Q: The target is a PadR family transcriptional regulator from a Gemmatimonadota bacterium: MAHKVTRPPGSLTSTADATVSDTSASNPGEAQRSPLRIASVDDARLDSLLPLTPVVFHVLLALARGPAHGYAIAGEVEEVTSGRVRMGPGTLYGSLQRMRDEGLLEEAENPGEEGAHAGRRRYYALTPLGRAALRAEGERLGKAARLVAARLEA

The starting minibinder is: MLKRRFFFRVRKDGEERIVPLEVDEEEVKNLLDEFKEQMAYDVASKRFGVDPDDLELLGSVVFEVED

Structure prediction before any mutation:
Amino acid sequence: MAHKVTRPPGSLTSTADATVSDTSASNPGEAQRSPLRIASVDDARLDSLLPLTPVVFHVLLALARGPAHGYAIAGEVEEVTSGRVRMGPGTLYGSLQRMRDEGLLEEAENPGEEGAHAGRRRYYALTPLGRAALRAEGERLGKAARLVAARLEA
Amino acid sequence: MLKRRFFFRVRKDGEERIVPLEVDEEEVKNLLDEFKEQMAYDVASKRFGVDPDDLELLGSVVFEVED
């Protein structure tokens, strides 16, 4: 098993970008089908998003609990950061728009809300890419925290 | 400097009023209309102390003020 792996870990991932759009015709549907192209595109896209800014990280973190509307997101971000990250309305909605355009979050329906005028409240949810970016950034920060602890302890 | 004034019909305590909400246009000028409107509803809901169901956005205008 150990000598069957020839590629570096993390240099190939699955999914979905123009950097790989190769037609695989040389394998009748097996070894060539999966690992070579799709994995690279996903890792490259994910790596290009890191590190996340504090605003982007905390918006994604708030949405990890489930869909939420913009003001609920801002409220949780302020609470979790003990006020260190405060977003004015323009910053909040500018960030939401950019994150939607980057594919990190999407507009969602609120299953518990009904009514003609209430339909003006828009809810947001993580995409698969947004969830992956949050997880990767969390791992990056965890590694940094362990390094800080090691260096300050001797 | 440029400001944007939103006008909301607000229902509260059995009464209905039209009230303004102002923001700096620089903070919102690059927002698509759908995000600009959602922002306005959220800010209005908090400032006026009402649920979004009790708000109706009537429109907005951009105007200049002296700093």

A: Every structure and outcome here is a computed prediction, not a laboratory measurement.

Q: Does M39T+D53H gain or lose affinity? Binder M39, in the first helix, rests on target P89 and Y93, while loop residue D53 grazes target H117.

A: It is predicted to lose affinity. H53 settles against H117, but T39 reaches only P89, and the binder's contacts with target Y71 weaken. Threonine may be too short here.

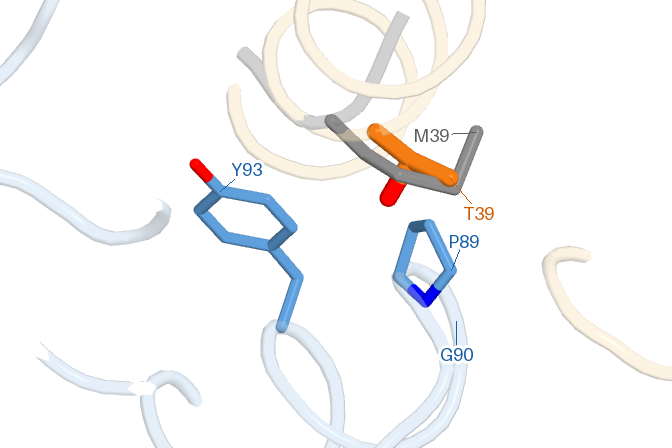
M39T near target P89, G90 and Y93, with the old side chain gray, the new one orange and target residues blue. These views use one predicted model apiece and draw its polar contacts as dashes; the discussion ignores those that don't recur across predictions.

Q: What's the verdict on E34R+K46H+L55Y? In the binder's helix, E34 forms a salt bridge with target R100 near target E107, and K46 touches target Y71. Strand residue L55 has no steady partner.

A: Unfavourable, with weaker predicted binding. R34 pairs with E107 but faces the positive R100, H46 hydrogen-bonds to Y71, and Y55 stays unengaged. The charge reversal may be a poor trade.

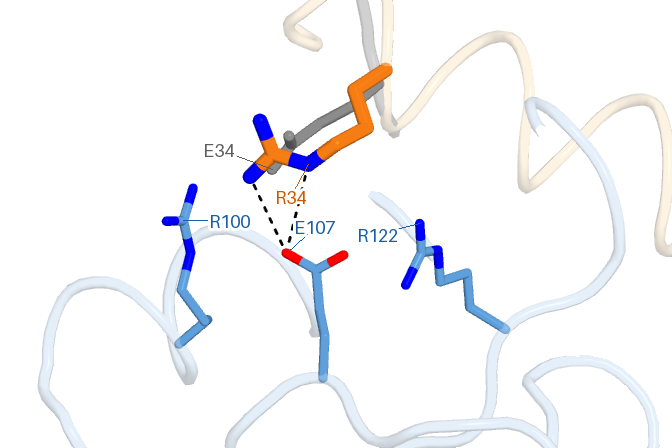
E34R with target R100, E107 and R122.

Q: Would D42Y give me a better binder? Helix residue D42 touches target Y71 and Y93, hydrogen-bonding to the former's backbone and to the latter.

A: Yes, a better predicted binder, and the best design so far. Y42 gives up those bonds but nestles against target Y71, P89 and Y93. A ring probably suits this largely nonpolar patch better than a charge.

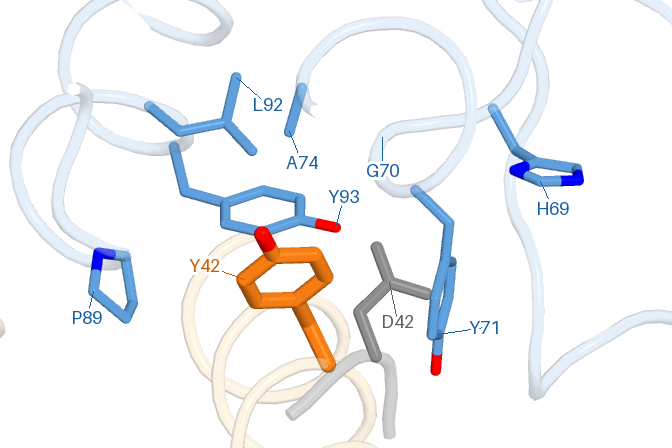
D42Y among target Y71, P89, L92 and Y93.

Q: Could E34F+Y42K+P52L cost the binder some grip? They replace the bridge to target R100, the new tyrosine, and a loop proline touching target R121.

A: Yes, the predicted grip loosens sharply, and no reliable pose emerges. Losing both the salt bridge and the ring could explain it.

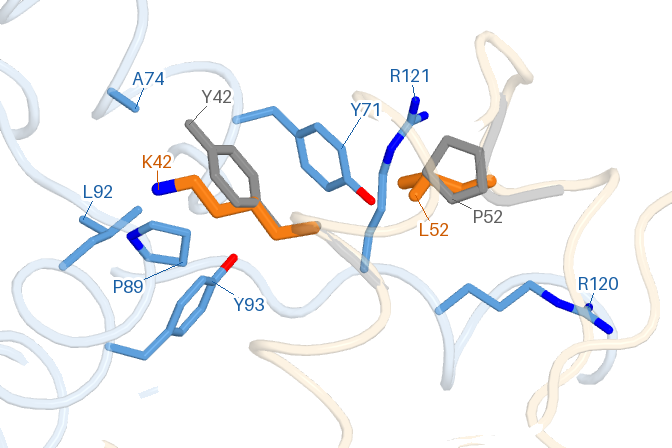
Y42K+P52L overlaid on the earlier pose, near target Y71, Y93 and R121.

Q: Should I worry about N30S+F35H+D53Y? Binder N30 makes a backbone hydrogen bond to target Q97, helix residue F35 lies against target L96, Q97, R100 and Y124, and D53 now hydrogen-bonds to target H117.

A: Yes, binding is predicted to worsen greatly, with no trustworthy placement. Polar histidine may fill F35's site poorly, though any of the three could be responsible.

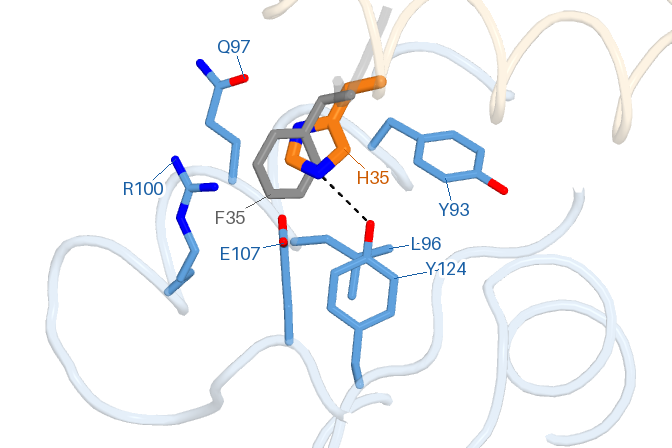
F35H with target L96, Q97, R100 and Y124.

Q: Does Q38Y+Y42M gain or lose affinity? Helix residue Q38 touches target Y93 and R122 and hydrogen-bonds to the backbone of target G119 and R122. Y42 sits on the patch around target Y71.

A: It loses much of its predicted affinity, and its position is uncertain. Both the glutamine's amide and the ring at 42 are gone, so either may matter.

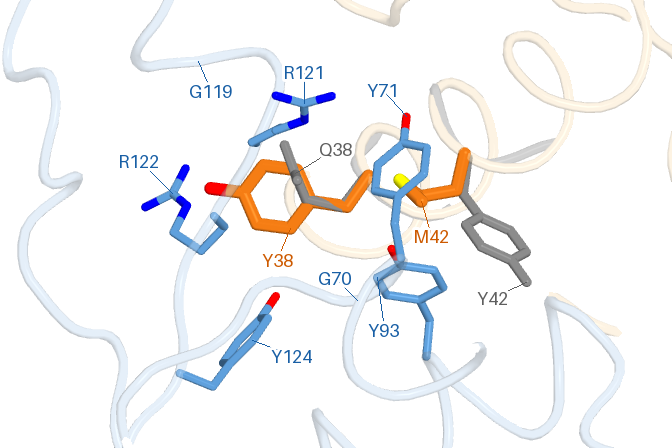
Q38Y+Y42M overlaid on the earlier pose, near target Y71, Y93 and R122.

Q: What's the verdict on L31R? This loop leucine leans on target Y93.

A: Very unfavourable, with far weaker predicted binding and no dependable pose. The spot probably needs a nonpolar side chain rather than a long, charged one.

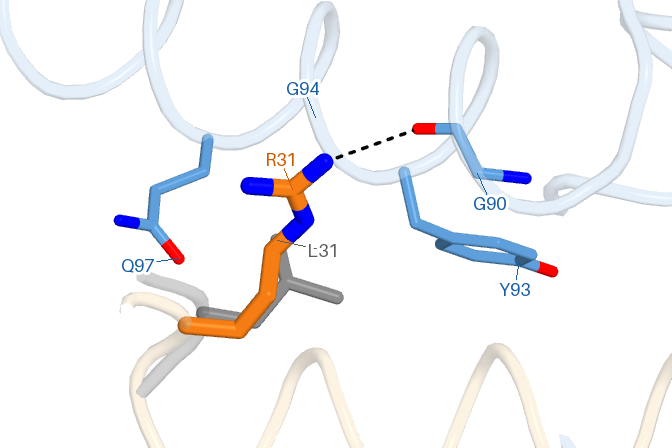
L31R with target G90, Y93, G94 and Q97.

Q: Would E27L give me a better binder? Loop residue E27 only brushes target G90.

A: No, an equivalent one by prediction, so it isn't kept. L27 does rest on G90, but this contact seems peripheral.

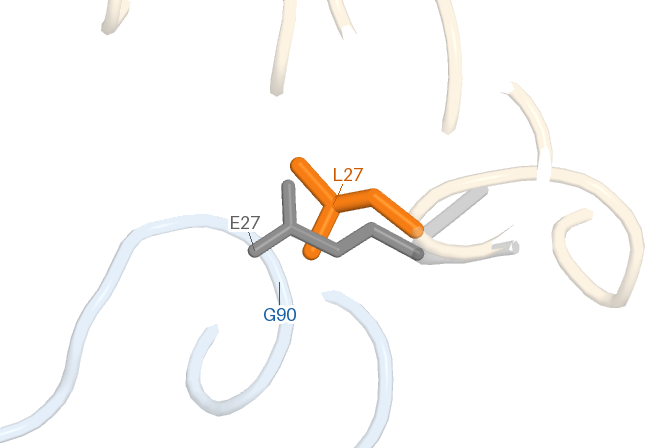
E27L beside target G90.

Q: Could Y41D cost some grip? Helix residue Y41 lies against target R120.

A: Yes, the modelled grip loosens. D41 finds no steady partner despite the arginine's opposite charge. Binder Q38 also loses its bonds to the target backbone, and new polar contacts elsewhere don't compensate. The ring probably helps hold this target loop in place.

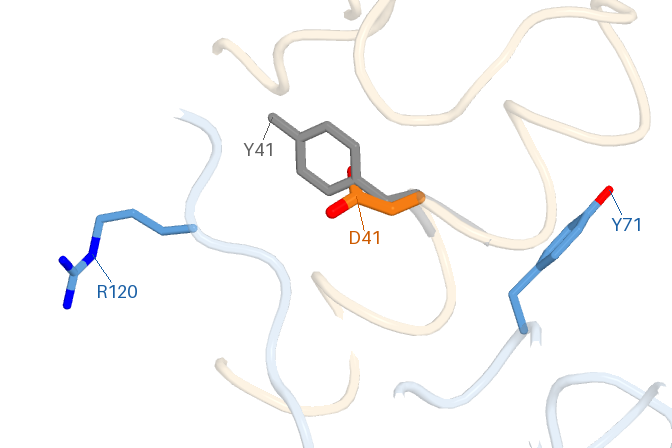
Y41D with target Y71 and R120.

Q: Should I worry about Q38F, which replaces the glutamine bonded to the backbone of target G119 and R122?

A: Yes, predicted binding is far worse, with no convincing pose. This lone mutation shows that the position matters: phenylalanine cannot make those hydrogen bonds and may be too bulky.

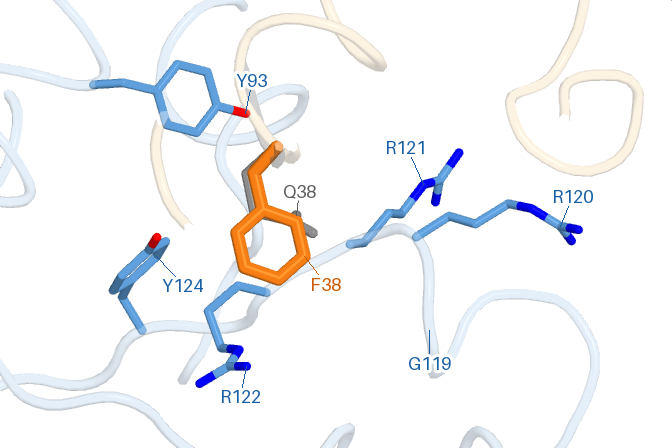
Q38F with target Y93, G119, R122 and Y124.

Q: Does E25L+L32N+M39F gain or lose affinity? In the binder's loop, E25 has no steady contact, and L32 touches target Q97 and bonds to it through the backbone. M39 rests on target P89 and Y93.

A: It gains predicted affinity and becomes the best design so far. L25 stays unengaged, and N32 keeps only the backbone bond. F39 covers target P89, G90 and Y93, while binder Y42 now reaches target L92. The new ring plausibly helps, since glycine leaves room for a flat group.

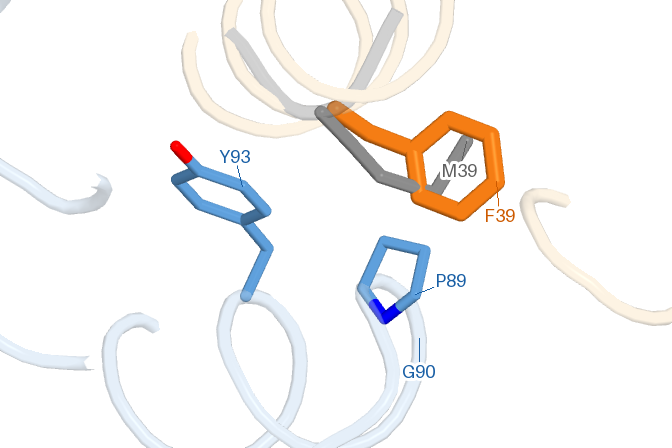
M39F with target P89, G90 and Y93.

Q: What's the verdict on Q38W+D51A+L55D? Binder Q38 holds the target's loop backbone, loop residue D51 now pairs with target R121, and L55 makes a backbone bond to target R120.

A: Strongly unfavourable in the prediction, which can't place the binder reliably. That fits the other aromatics at 38, though the lost salt bridge may contribute.

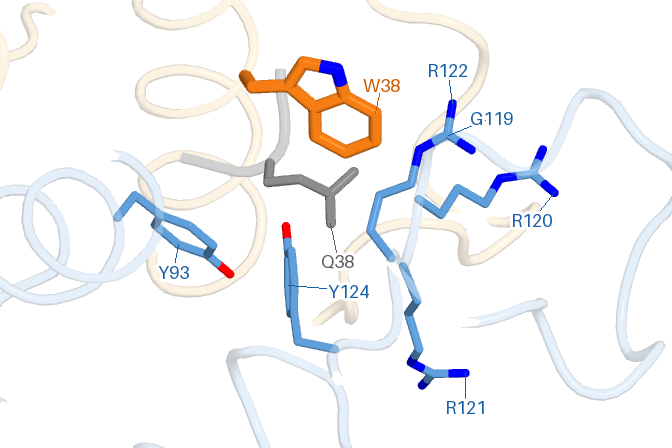
Q38W overlaid on the earlier pose, near target Y93, G119 and R122.

Q: Would P52V give me a better binder? The proline now touches target Y71 and R121.

A: No, it is predicted to be equivalent and isn't kept. V52 retains Y71 but not R121, while binder D53 gains a backbone bond to target R120, perhaps an even exchange.

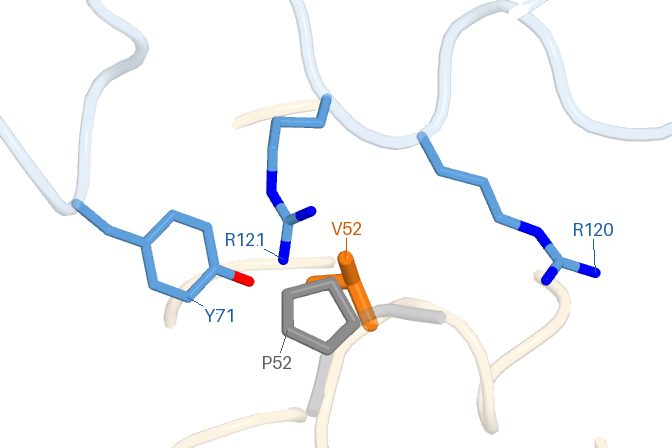
P52V with target Y71, R120 and R121.

Q: Could F39M cost some grip? It restores methionine where the ring covers target P89, G90 and Y93.

A: Yes, the predicted grip loosens. M39 misses G90, and binder E34 loses its bridge to target R100. This single reversal supports a real contribution from F39, which stays.

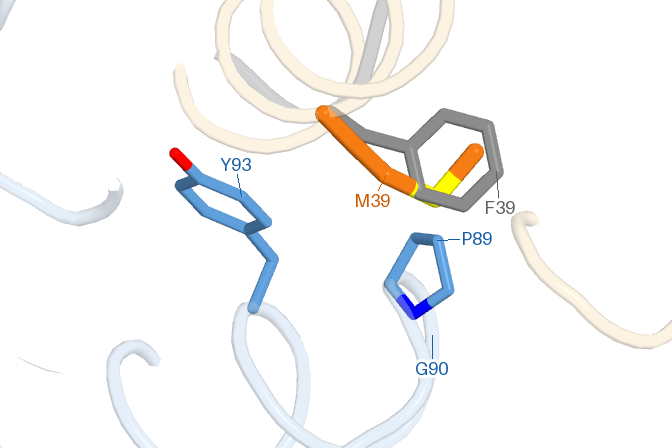
F39M with target P89, G90 and Y93.

Q: Should I worry about K36R+D53N? Helix residue K36 has no steady contact. D53 now pairs with target R121 but sits near the negative target E113.

A: No, binding is predicted to improve, making this the best design so far. R36 remains unengaged, while N53 touches and hydrogen-bonds to target H117. Removing the repulsion while staying polar may help, though neither mutation appears alone.

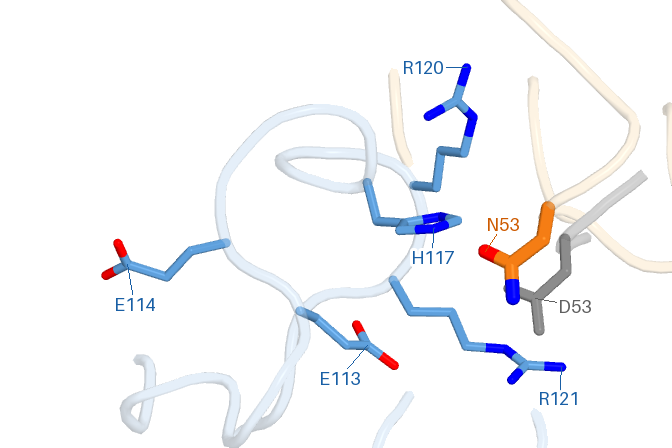
D53N with target E113, H117 and R121.

Q: Does F35L+E37N+L55W gain or lose affinity? Binder F35 contacts target L96, Q97, R100 and Y124, helix residue E37 skims target G119, and L55 has its backbone bond to target R120.

A: It loses a great deal of predicted affinity. L35 reaches only Q97, N37 has no steady partner, and W55 hardly meets R120. Leucine probably underfills the ring's site, though the lost backbone bond may also count.

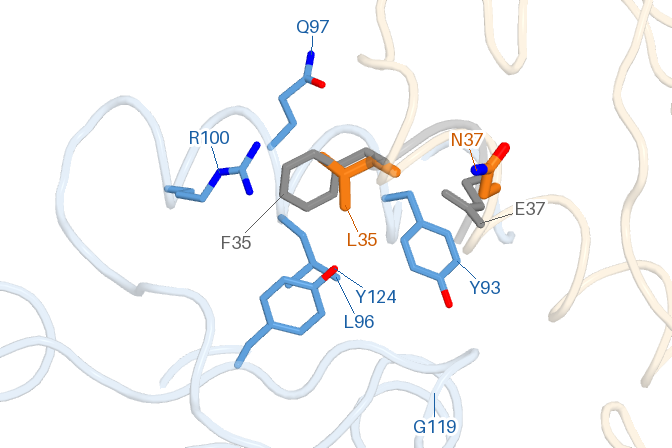
F35L+E37N with target L96, Q97, R100, G119 and Y124.

Q: What's the verdict on F35Q+P52E? They replace that same ring and the proline against target R121.

A: Very unfavourable, with much weaker predicted binding and no credible pose. Every replacement of F35 fares badly, which suggests it is an anchor, although each comes with other mutations.

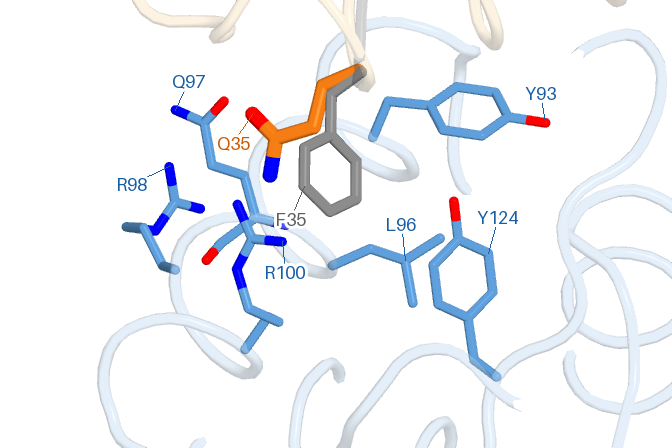
F35Q overlaid on the earlier pose, near target L96, Q97, R100 and Y124.

Q: Which design is best overall?

A: The one carrying E25L+L32N+K36R+M39F+Y42's parent mutation D42Y+D53N, with a confidently modelled interface and far better predicted binding than the start: MLKRRFFFRVRKDGEERIVPLEVDLEEVKNLNDEFREQFAYYVASKRFGVDPNDLELLGSVVFEVED

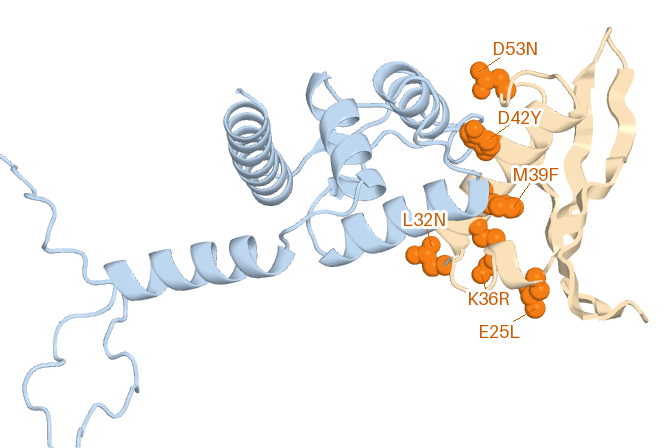
The final complex, with the target pale blue, the binder pale orange and side chains that differ from the start as orange spheres.

Q: What does this target want from a binder?

A: The predictions favor an aromatic face on the binder's first helix. Y42 covers the target's patch around Y71, P89, L92 and Y93, F39 lies over target P89, G90 and Y93, and Y41 rests on target R120. F35 appears to anchor the site lined by target L96, Q97, R100 and Y124. Beside the helix, nonpolar L31 leans on target Y93.

Polar groups are favored where they have specific partners, above all binder Q38 against the backbone of target G119 and R122. With less certainty, the predictions favor acids at binder 34 and 51 for target R100 and R121, and neutral asparagine at 53 for target H117.

They disfavor aromatics at binder 38, arginine at 31, aspartate at 41 or 42, and smaller or more polar side chains at 35 and 39. Leucine at 27 and valine at 52 make little predicted difference.